Designing a minibinder against a DUF1844 domain-containing protein

A leucine on a loop of the target, a DUF1844 domain-containing protein from a candidate division NC10 bacterium, marks one end of the binding site. Beside it, helices present more nonpolar side chains, bordered by charged ones. All structures and binding outcomes described here are computed predictions, and none has been measured.

Target sequence: MPEEPKGGGGTEQAGEAGPADFSQFVLMLASAALIHLGALADPTGRGIEQDPEQARRTIDILTLLQAKTAGNLSPDEAALLERLLHDLRMRYLKAIGHLKGTPP

Starting binder sequence: SKLKKILKEKIKEFEEELKERKKELKELSKNSDIDFGKSFYNFFKDVIEKMKEAVEEADDEEIEKVAKSAEIWKEFFDEEFENIVEILKKNQ

Backbone model:
Amino acid sequence: MPEEPKGGGGTEQAGEAGPADFSQFVLMLASAALIHLGALADPTGRGIEQDPEQARRTIDILTLLQAKTAGNLSPDEAALLERLLHDLRMRYLKAIGHLKGTPP
Amino acid sequence: SKLKKILKEKIKEFEEELKERKKELKELSKNSDIDFGKSFYNFFKDVIEKMKEAVEEADDEEIEKVAKSAEIWKEFFDEEFENIVEILKKNQ
Repeated sequence: MPEEPKGGGGTEQAGEAGPADFSQFVLMLASAALIHLGALADPTGRGIEQDPEQARRTIDILTLLQAKTAGNLSPDEAALLERLLHDLRMRYLKAIGHLKGTPP
Repeated sequence: SKLKKILKEKIKEFEEELKERKKELKELSKNSDIDFGKSFYNFFKDVIEKMKEAVEEADDEEIEKVAKSAEIWKEFFDEEFENIVEILKKNQ
């Protein structure tokens, strides 16, 4: 198995099931929201209609995750989540016209 | 097609770059509670695998869309790498 060993605190690679990766999970959610905001494309090249309301739902999920994990994240994890939420919120406001002053 | 061959080569280069960035983030993460190299790799590896499948399945019309998507994802990859490096260096 050509898996890299996890240093000092890593799990064994048996079964490849490994523990859930928080940073990977939030990156997955952020990218999904970015796709719905038109800031990122679907990896397969299929056109996906922008859907700011779906992006909003994903931002709400990340916000809930931030609240539920408060006090239990490493500084690096917390910084990543905070940065992603900030970027998503700014892009969402632009998508719905709040930064240009024109509501739908 | 010529674009399909070129795109396969670019995706292979992307995959090799991902392996290198994983090593760099792992080294930068030695003093962190988490392995950002692993997280970054796993996320983008899944994206790259979807791109590989899309390239194999695309017809001439679809392949241009796949190429544009790959360019956007490479830009996102570069941006996220730099952001994570910045996070790791600030917390050192």

The binder has 92 residues and meets the target mainly through its second and third helices, with the third lying against that loop leucine, target L40. Each variant is compared with the parent sequence, meaning the best design up to that point.

The first variant is K38S/N83D. Binder K38, in the second helix, has no lasting contact with the target, while binder N83, in the third, rests against target R83. Predicted affinity rises, and both replacements are kept. D83 stays against the arginine and adds a salt bridge, whereas S38 still finds no partner. Charge pairing is a plausible reason, although the replacements are not tested separately.

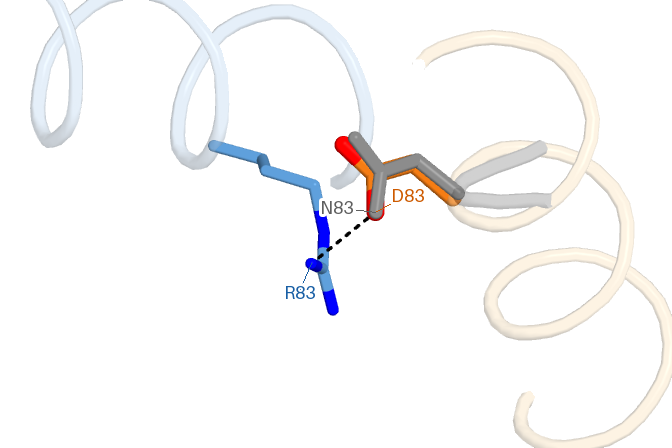
N83D beside target R83, with the old side chain gray, the new one orange and the target in blue. Dashes in these pictures mark polar contacts in a single prediction; the description keeps to bonds found in a majority of the models.

In N42H/F76M, binder N42 only grazes target Q24, while binder F76 lies against target L34 and L40. The variant is far less likely to bind, by the model, and is discarded. It cannot be placed reliably on the target. Flexible methionine may fit the leucines less well than a broad, rigid ring, but H42 could also contribute.

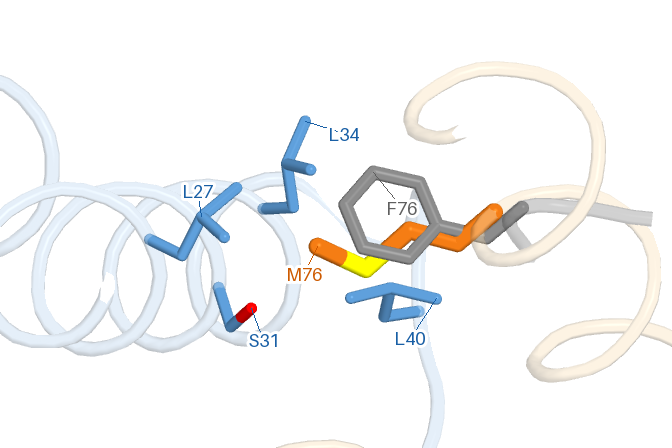
F76M with target L27, S31, L34 and L40.

K65R/I72Q alters third-helix residues facing the target loop, where K65 touches G45 and I72 touches L40. The model finds binding more likely, so this becomes the parent sequence. Both new side chains retain those contacts and add hydrogen bonds to the target backbone, R65 at G45 and Q72 at A41. Binder W73, E80 and I87 also gain packing. Loops often leave backbone groups unpaired, which may explain why long polar side chains suit this edge.

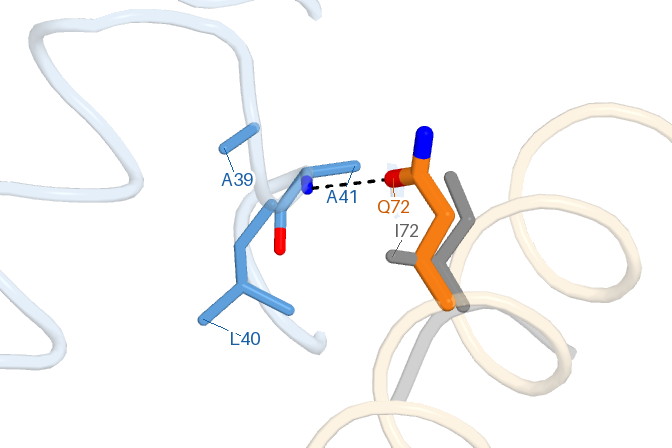
I72Q beside target A39, L40 and A41.

F36A/N42G shortens two second-helix residues: F36, which packs against target S23, D76 and L80, and N42, which brushes Q24. Predicted affinity falls sharply, and the parent sequence stands. A36 has no stable contact, G42 remains peripheral, and binder I34 and I87 lose some packing. Alanine probably leaves a gap, and glycine may also loosen the helix.

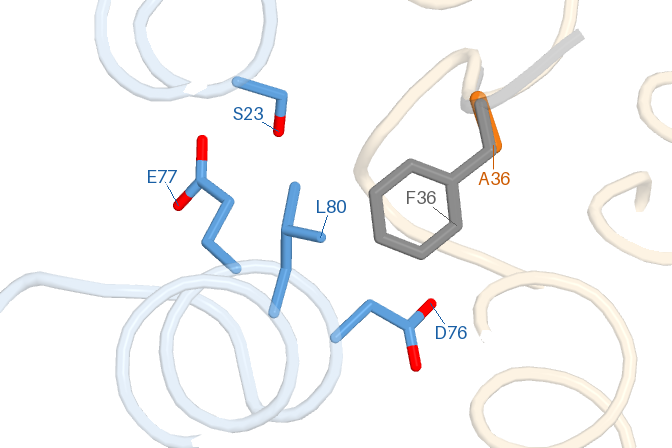
F36A with target S23, D76, E77 and L80.

F36L/S69G changes the same phenylalanine along with binder S69, which hydrogen bonds to the backbone of target D42. Predicted affinity rises, and both replacements enter the parent sequence. L36 touches only target D76 and G69 merely skims A41, but binder S39 now meets target S23 and binder N91 meets P75. Binder V47 and R65 give up some packing against the loop. A small resettling of the binder may account for the net gain.

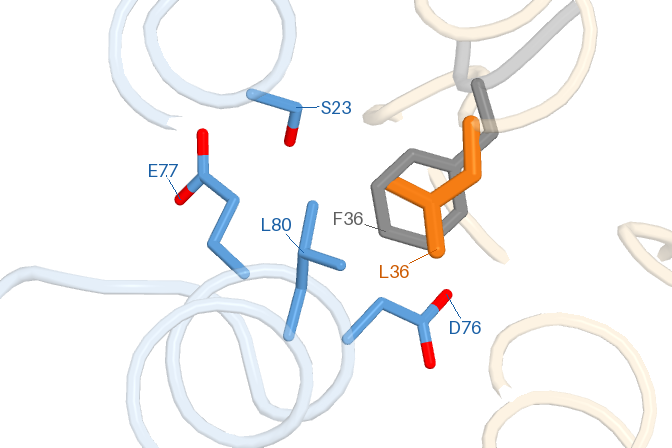
F36L with target S23, D76, E77 and L80.

In E79D/I87A, binder E79 starts with a salt bridge to target R91, and binder I87 sits among target D76, A79, L80 and R83. Binding becomes much less likely in the model, and neither replacement is kept. D79 scarcely reaches R91, and A87 only grazes A79. Reach seems to matter, since aspartate preserves the charge yet loses the bridge, while alanine fills little of the isoleucine's space.

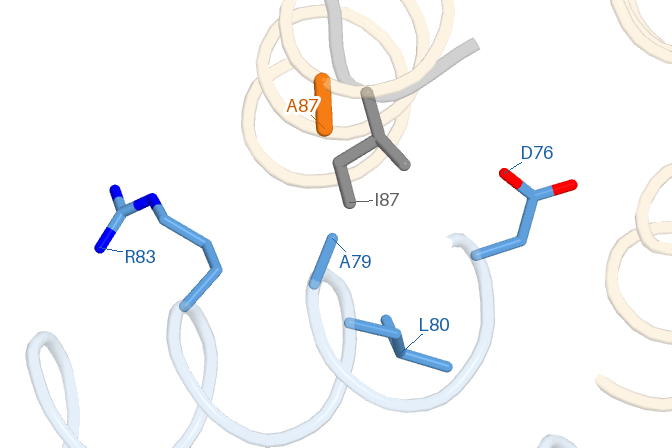
I87A among target D76, A79, L80 and R83.

M51F/E80F puts rings in place of binder M51, which touches target P43, and binder E80, which touches target L27. Predicted affinity falls, leaving the parent sequence unchanged. Both contacts survive, and F80 also reaches target L80, but binder S39, A54 and R65 lose interactions. The bulkier side chains may improve local packing at the expense of the overall fit.

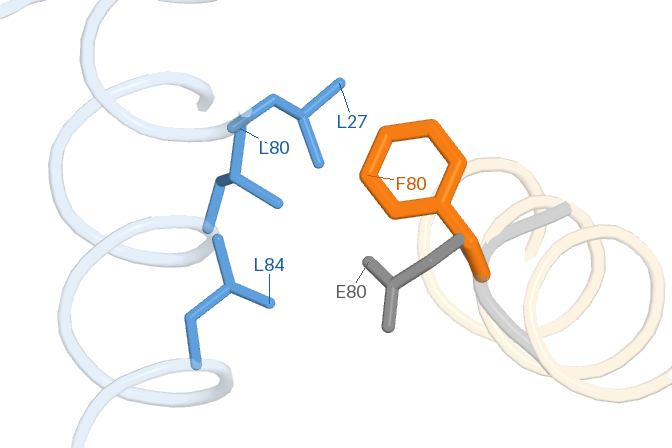
E80F facing target L27, L80 and L84.

F43Y/Q72K changes binder F43, which lies on target L27, M28 and S31, and binder Q72, the partner of target L40 and A41. The model makes this variant less likely to bind, and it is set aside. Y43 keeps its packing, reaches target Q24 and hydrogen bonds to S31, while K72 trades the backbone bond at A41 for one at G38. The contacts do not readily explain the decline, though stripping water from the new polar groups may be costly.

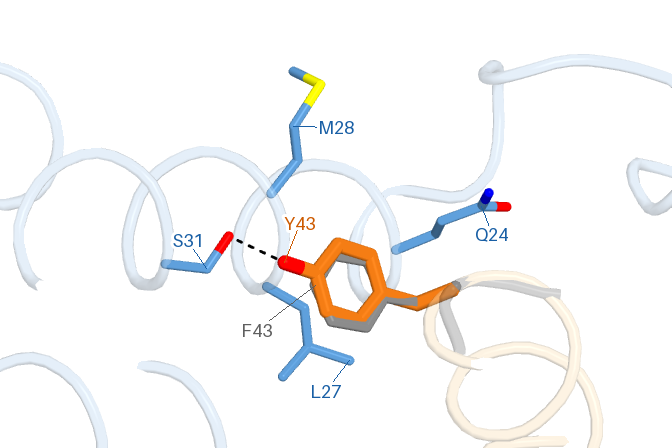
F43Y with target Q24, L27, M28 and S31.

In V66I/D83N, binder V66 lightly touches target G45, and binder D83 holds its salt bridge to target R83. Predicted affinity is essentially unchanged, so the parent sequence remains. I66 packs against target T44, while N83 stays on the arginine without the bridge, and binder E86 loses its own bridge there. Either added packing offsets these losses or the bridges are worth little.

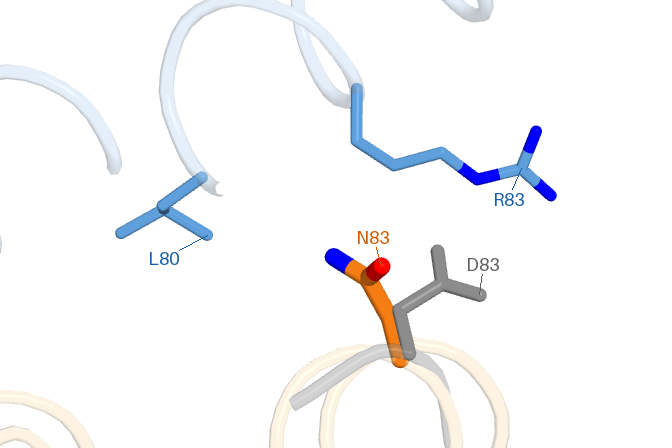
D83N beside target L80 and R83.

I34V/Q72E trims binder I34, a loop residue against target S74 and E77, and puts a charge on binder Q72, beside target L40 and A41. By the model, binding is about as likely as before, and the variant is not adopted. V34 keeps the same partners. E72 loses the leucine contact but retains the A41 backbone bond, perhaps the more useful interaction.

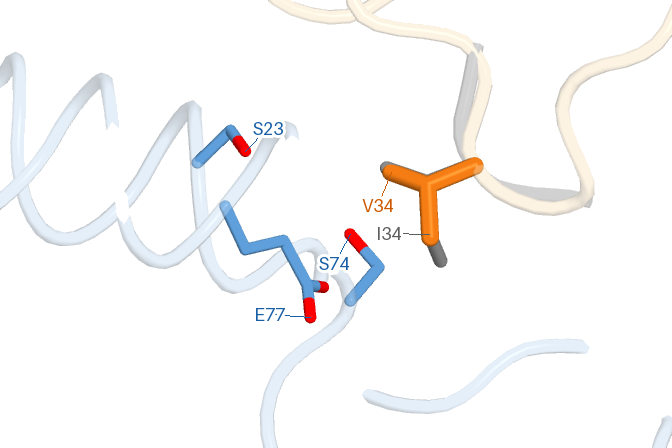
I34V with target S23, S74 and E77.

W73E/E86Q alters the third helix. Binder W73 touches target S31, L40 and P43 and hydrogen bonds to the A41 backbone, while binder E86 pairs with target R83. A large fall in predicted affinity rules the variant out. E73 keeps only the L40 and P43 contacts, and Q86 disengages. A carboxylate is probably a poor substitute for an indole between nonpolar residues, and the lost salt bridge may add to the cost.

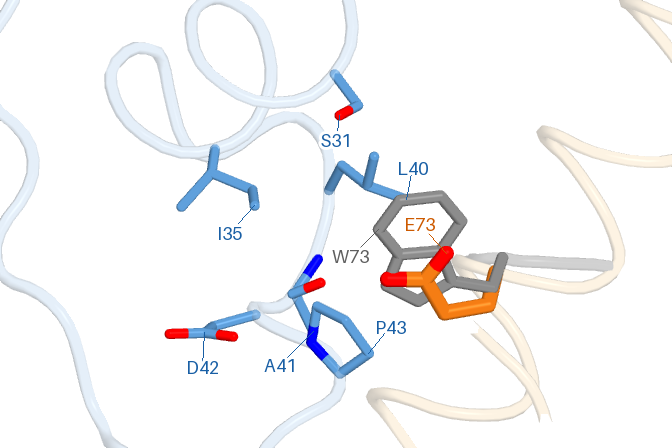
W73E among target S31, I35, L40, A41, D42 and P43.

E24V/I34V changes binder E24, a first-helix residue with no persistent target contact, and again binder I34, next to target S74 and E77. Predicted affinity holds level, and the parent sequence is retained. V24 stays unengaged and V34 preserves the packing. Together with the earlier valine variant, this suggests that isoleucine's extra carbon is dispensable here.

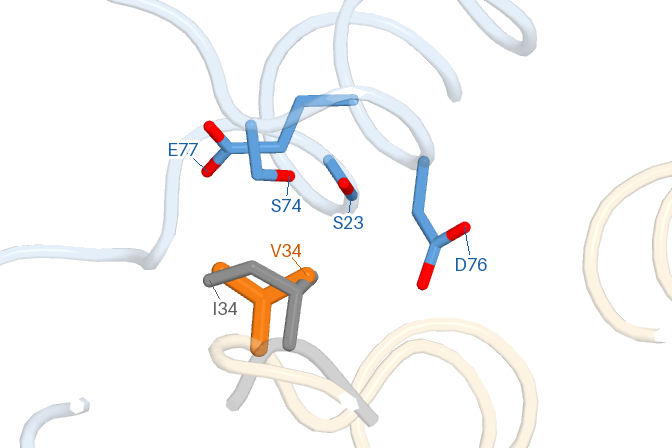
I34V with target S23, S74, D76 and E77.

M51I/E80D returns to the binder residues resting on target P43 and L27, respectively. Predicted affinity drops steeply, and the pair is rejected. I51 still meets the proline, but D80 only skims target L27, L80 and L84. Glutamate's longer carbon chain may supply packing that aspartate cannot. Both new residues also favor helices less than those they replace.

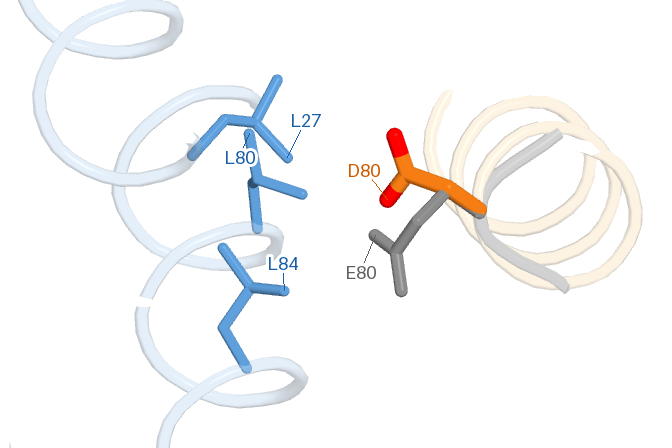
E80D facing target L27, L80 and L84.

In L36Q/S39G, binder L36 touches target D76, while binder S39 hydrogen bonds to target D21 and lies against S23 and Q24. The variant is less likely to bind, by the model, and is not carried forward. Q36 keeps its contact and adds a hydrogen bond to S23, but G39 hardly engages, and the salt bridges of binder E79 and E86 disappear. The loss of serine's interactions may outweigh the new bond.

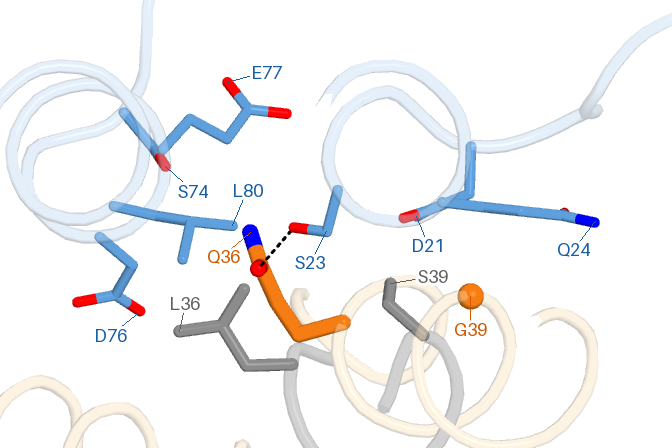
L36Q/S39G near target D21, S23, Q24 and D76.

Q72E/D83N combines replacements seen earlier, at the binder residues that bond to the target's A41 backbone and R83 side chain. There is no clear shift in predicted affinity, and the parent sequence stays. E72 keeps both the backbone bond and the L40 contact, while N83 exchanges the salt bridge for a hydrogen bond. A negative charge at binder position 83 thus appears optional, which cautions against crediting the first variant's gain to it alone.

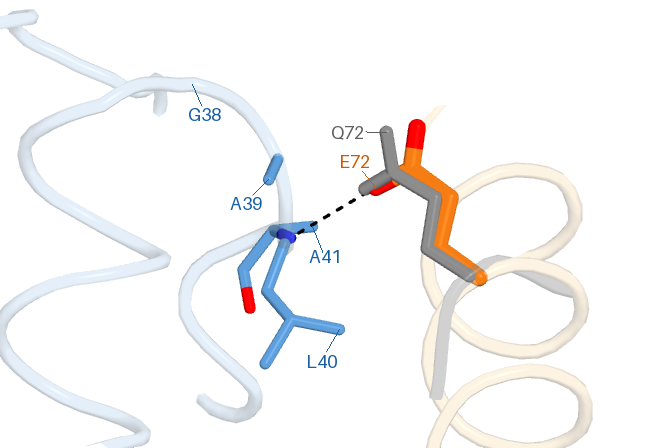
Q72E beside target G38, A39, L40 and A41.

F43R/D46K places positive charges in the second helix, where F43 covers target L27, M28 and S31 and D46 brushes target Q24. The model finds binding far less likely, and the variant is dropped. R43 still touches L27 and M28 and hydrogen bonds to S31, while K46 makes only glancing contacts. Holding a charge against this largely nonpolar patch is probably unfavorable, even when the contacts persist.

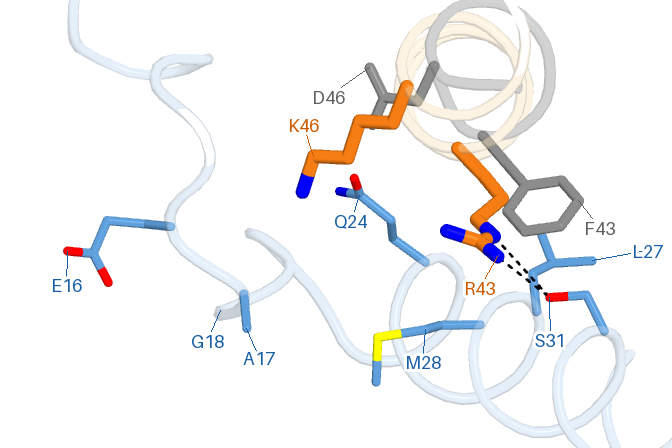
F43R/D46K with target E16, A17, G18, Q24, L27, M28 and S31.

F76N/E86D replaces the binder's ring against target L34 and L40 and shortens its glutamate paired with target R83. Predicted affinity falls a long way, and the parent sequence is kept. No dependable arrangement of the complex emerges. The same happens in the variant carrying M76, which points to a need for the ring, although each variant has a second replacement.

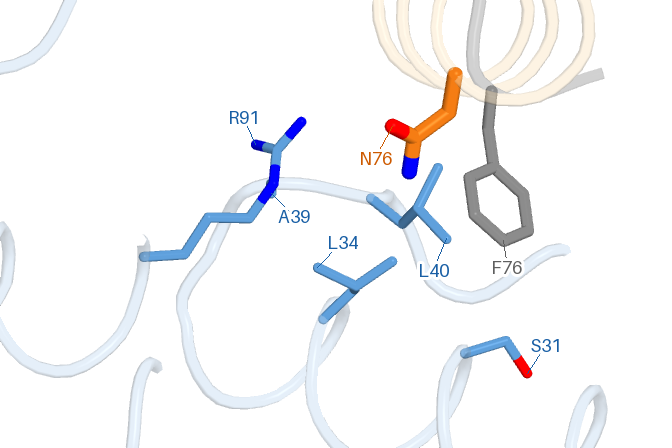
F76N laid onto the parent sequence's pose, with target S31, L34, A39, L40 and R91.

In E80P/I87L, binder E80 rests on target L27, and binder I87 fits against target D76, A79, L80 and R83. This variant is much less likely to bind, by the model, and is discarded. Its position on the target is too uncertain for contacts to be read. Proline probably disrupts the third helix, so little can be concluded about L87.

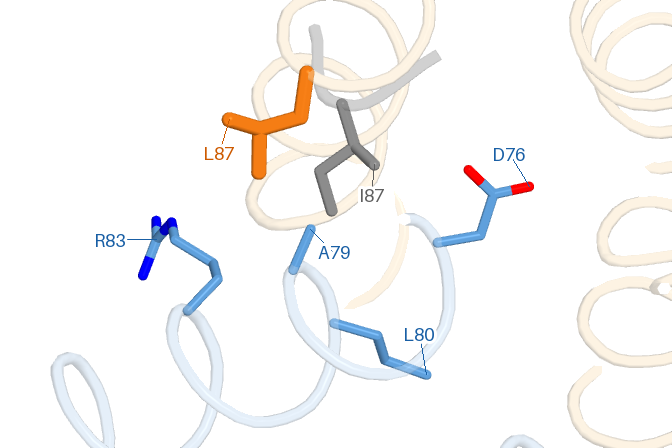
I87L among target D76, A79, L80 and R83.

F43I/V47D changes binder F43, over target L27, M28 and S31, and binder V47, now only lightly touching target P43. Predicted affinity falls heavily, and neither replacement is retained. The model cannot settle on a credible complex. Isoleucine may cover the patch less well than a flat ring, and aspartate would bring charge close to a nonpolar surface.

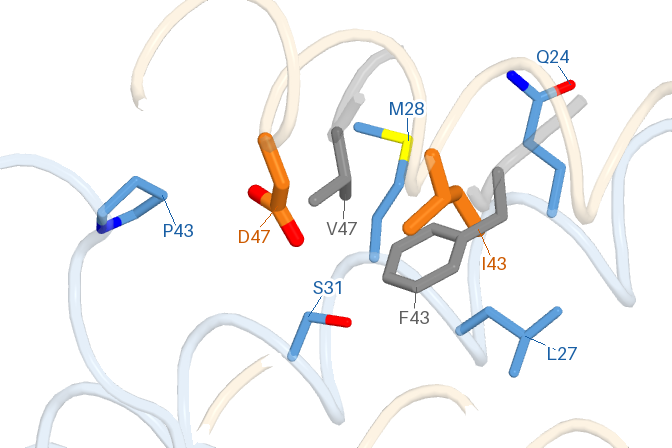
F43I/V47D with target Q24, L27, M28, S31 and P43.

The best design overall carries F36L/K38S/K65R/S69G/I72Q/N83D, and its predicted affinity is far above that of the starting binder.

Final binder sequence: SKLKKILKEKIKEFEEELKERKKELKELSKNSDIDLGSSFYNFFKDVIEKMKEAVEEADDEEIERVAKGAEQWKEFFDEEFEDIVEILKKNQ

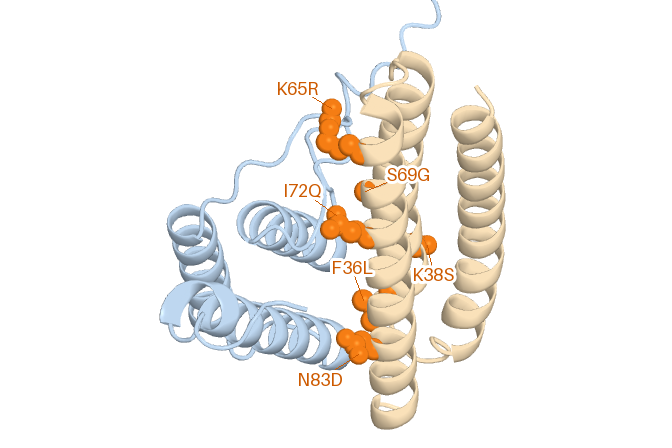
The whole final complex, with the target pale blue, the binder pale orange and side chains that differ from the start as orange spheres.

The predictions favor a binder with an aromatic center: F43 on target L27, M28 and S31, W73 against target L40 and P43, and F76 on target L34 and L40. Toward the other end of the site, they favor substantial nonpolar side chains, with binder L36 against target D76 and binder I87 against D76, A79 and L80. Because replacements come in pairs, these preferences for single positions remain inferences.

Around that center, the favored side chains are polar and able to reach their partners. Binder R65 and Q72 bond to the target loop's backbone, binder S39 bonds to target D21, and binder E79 and E86 pair with target R91 and R83. Glutamate also suits binder position 80, along target L27. The binder tolerates valine at 34, glutamate at 72 and asparagine at 83. The predictions argue against removing the central rings or putting charge in their place, cutting binder positions 36 or 87 down to alanine, shortening the interface glutamates, and placing proline or a bulky ring at binder position 80.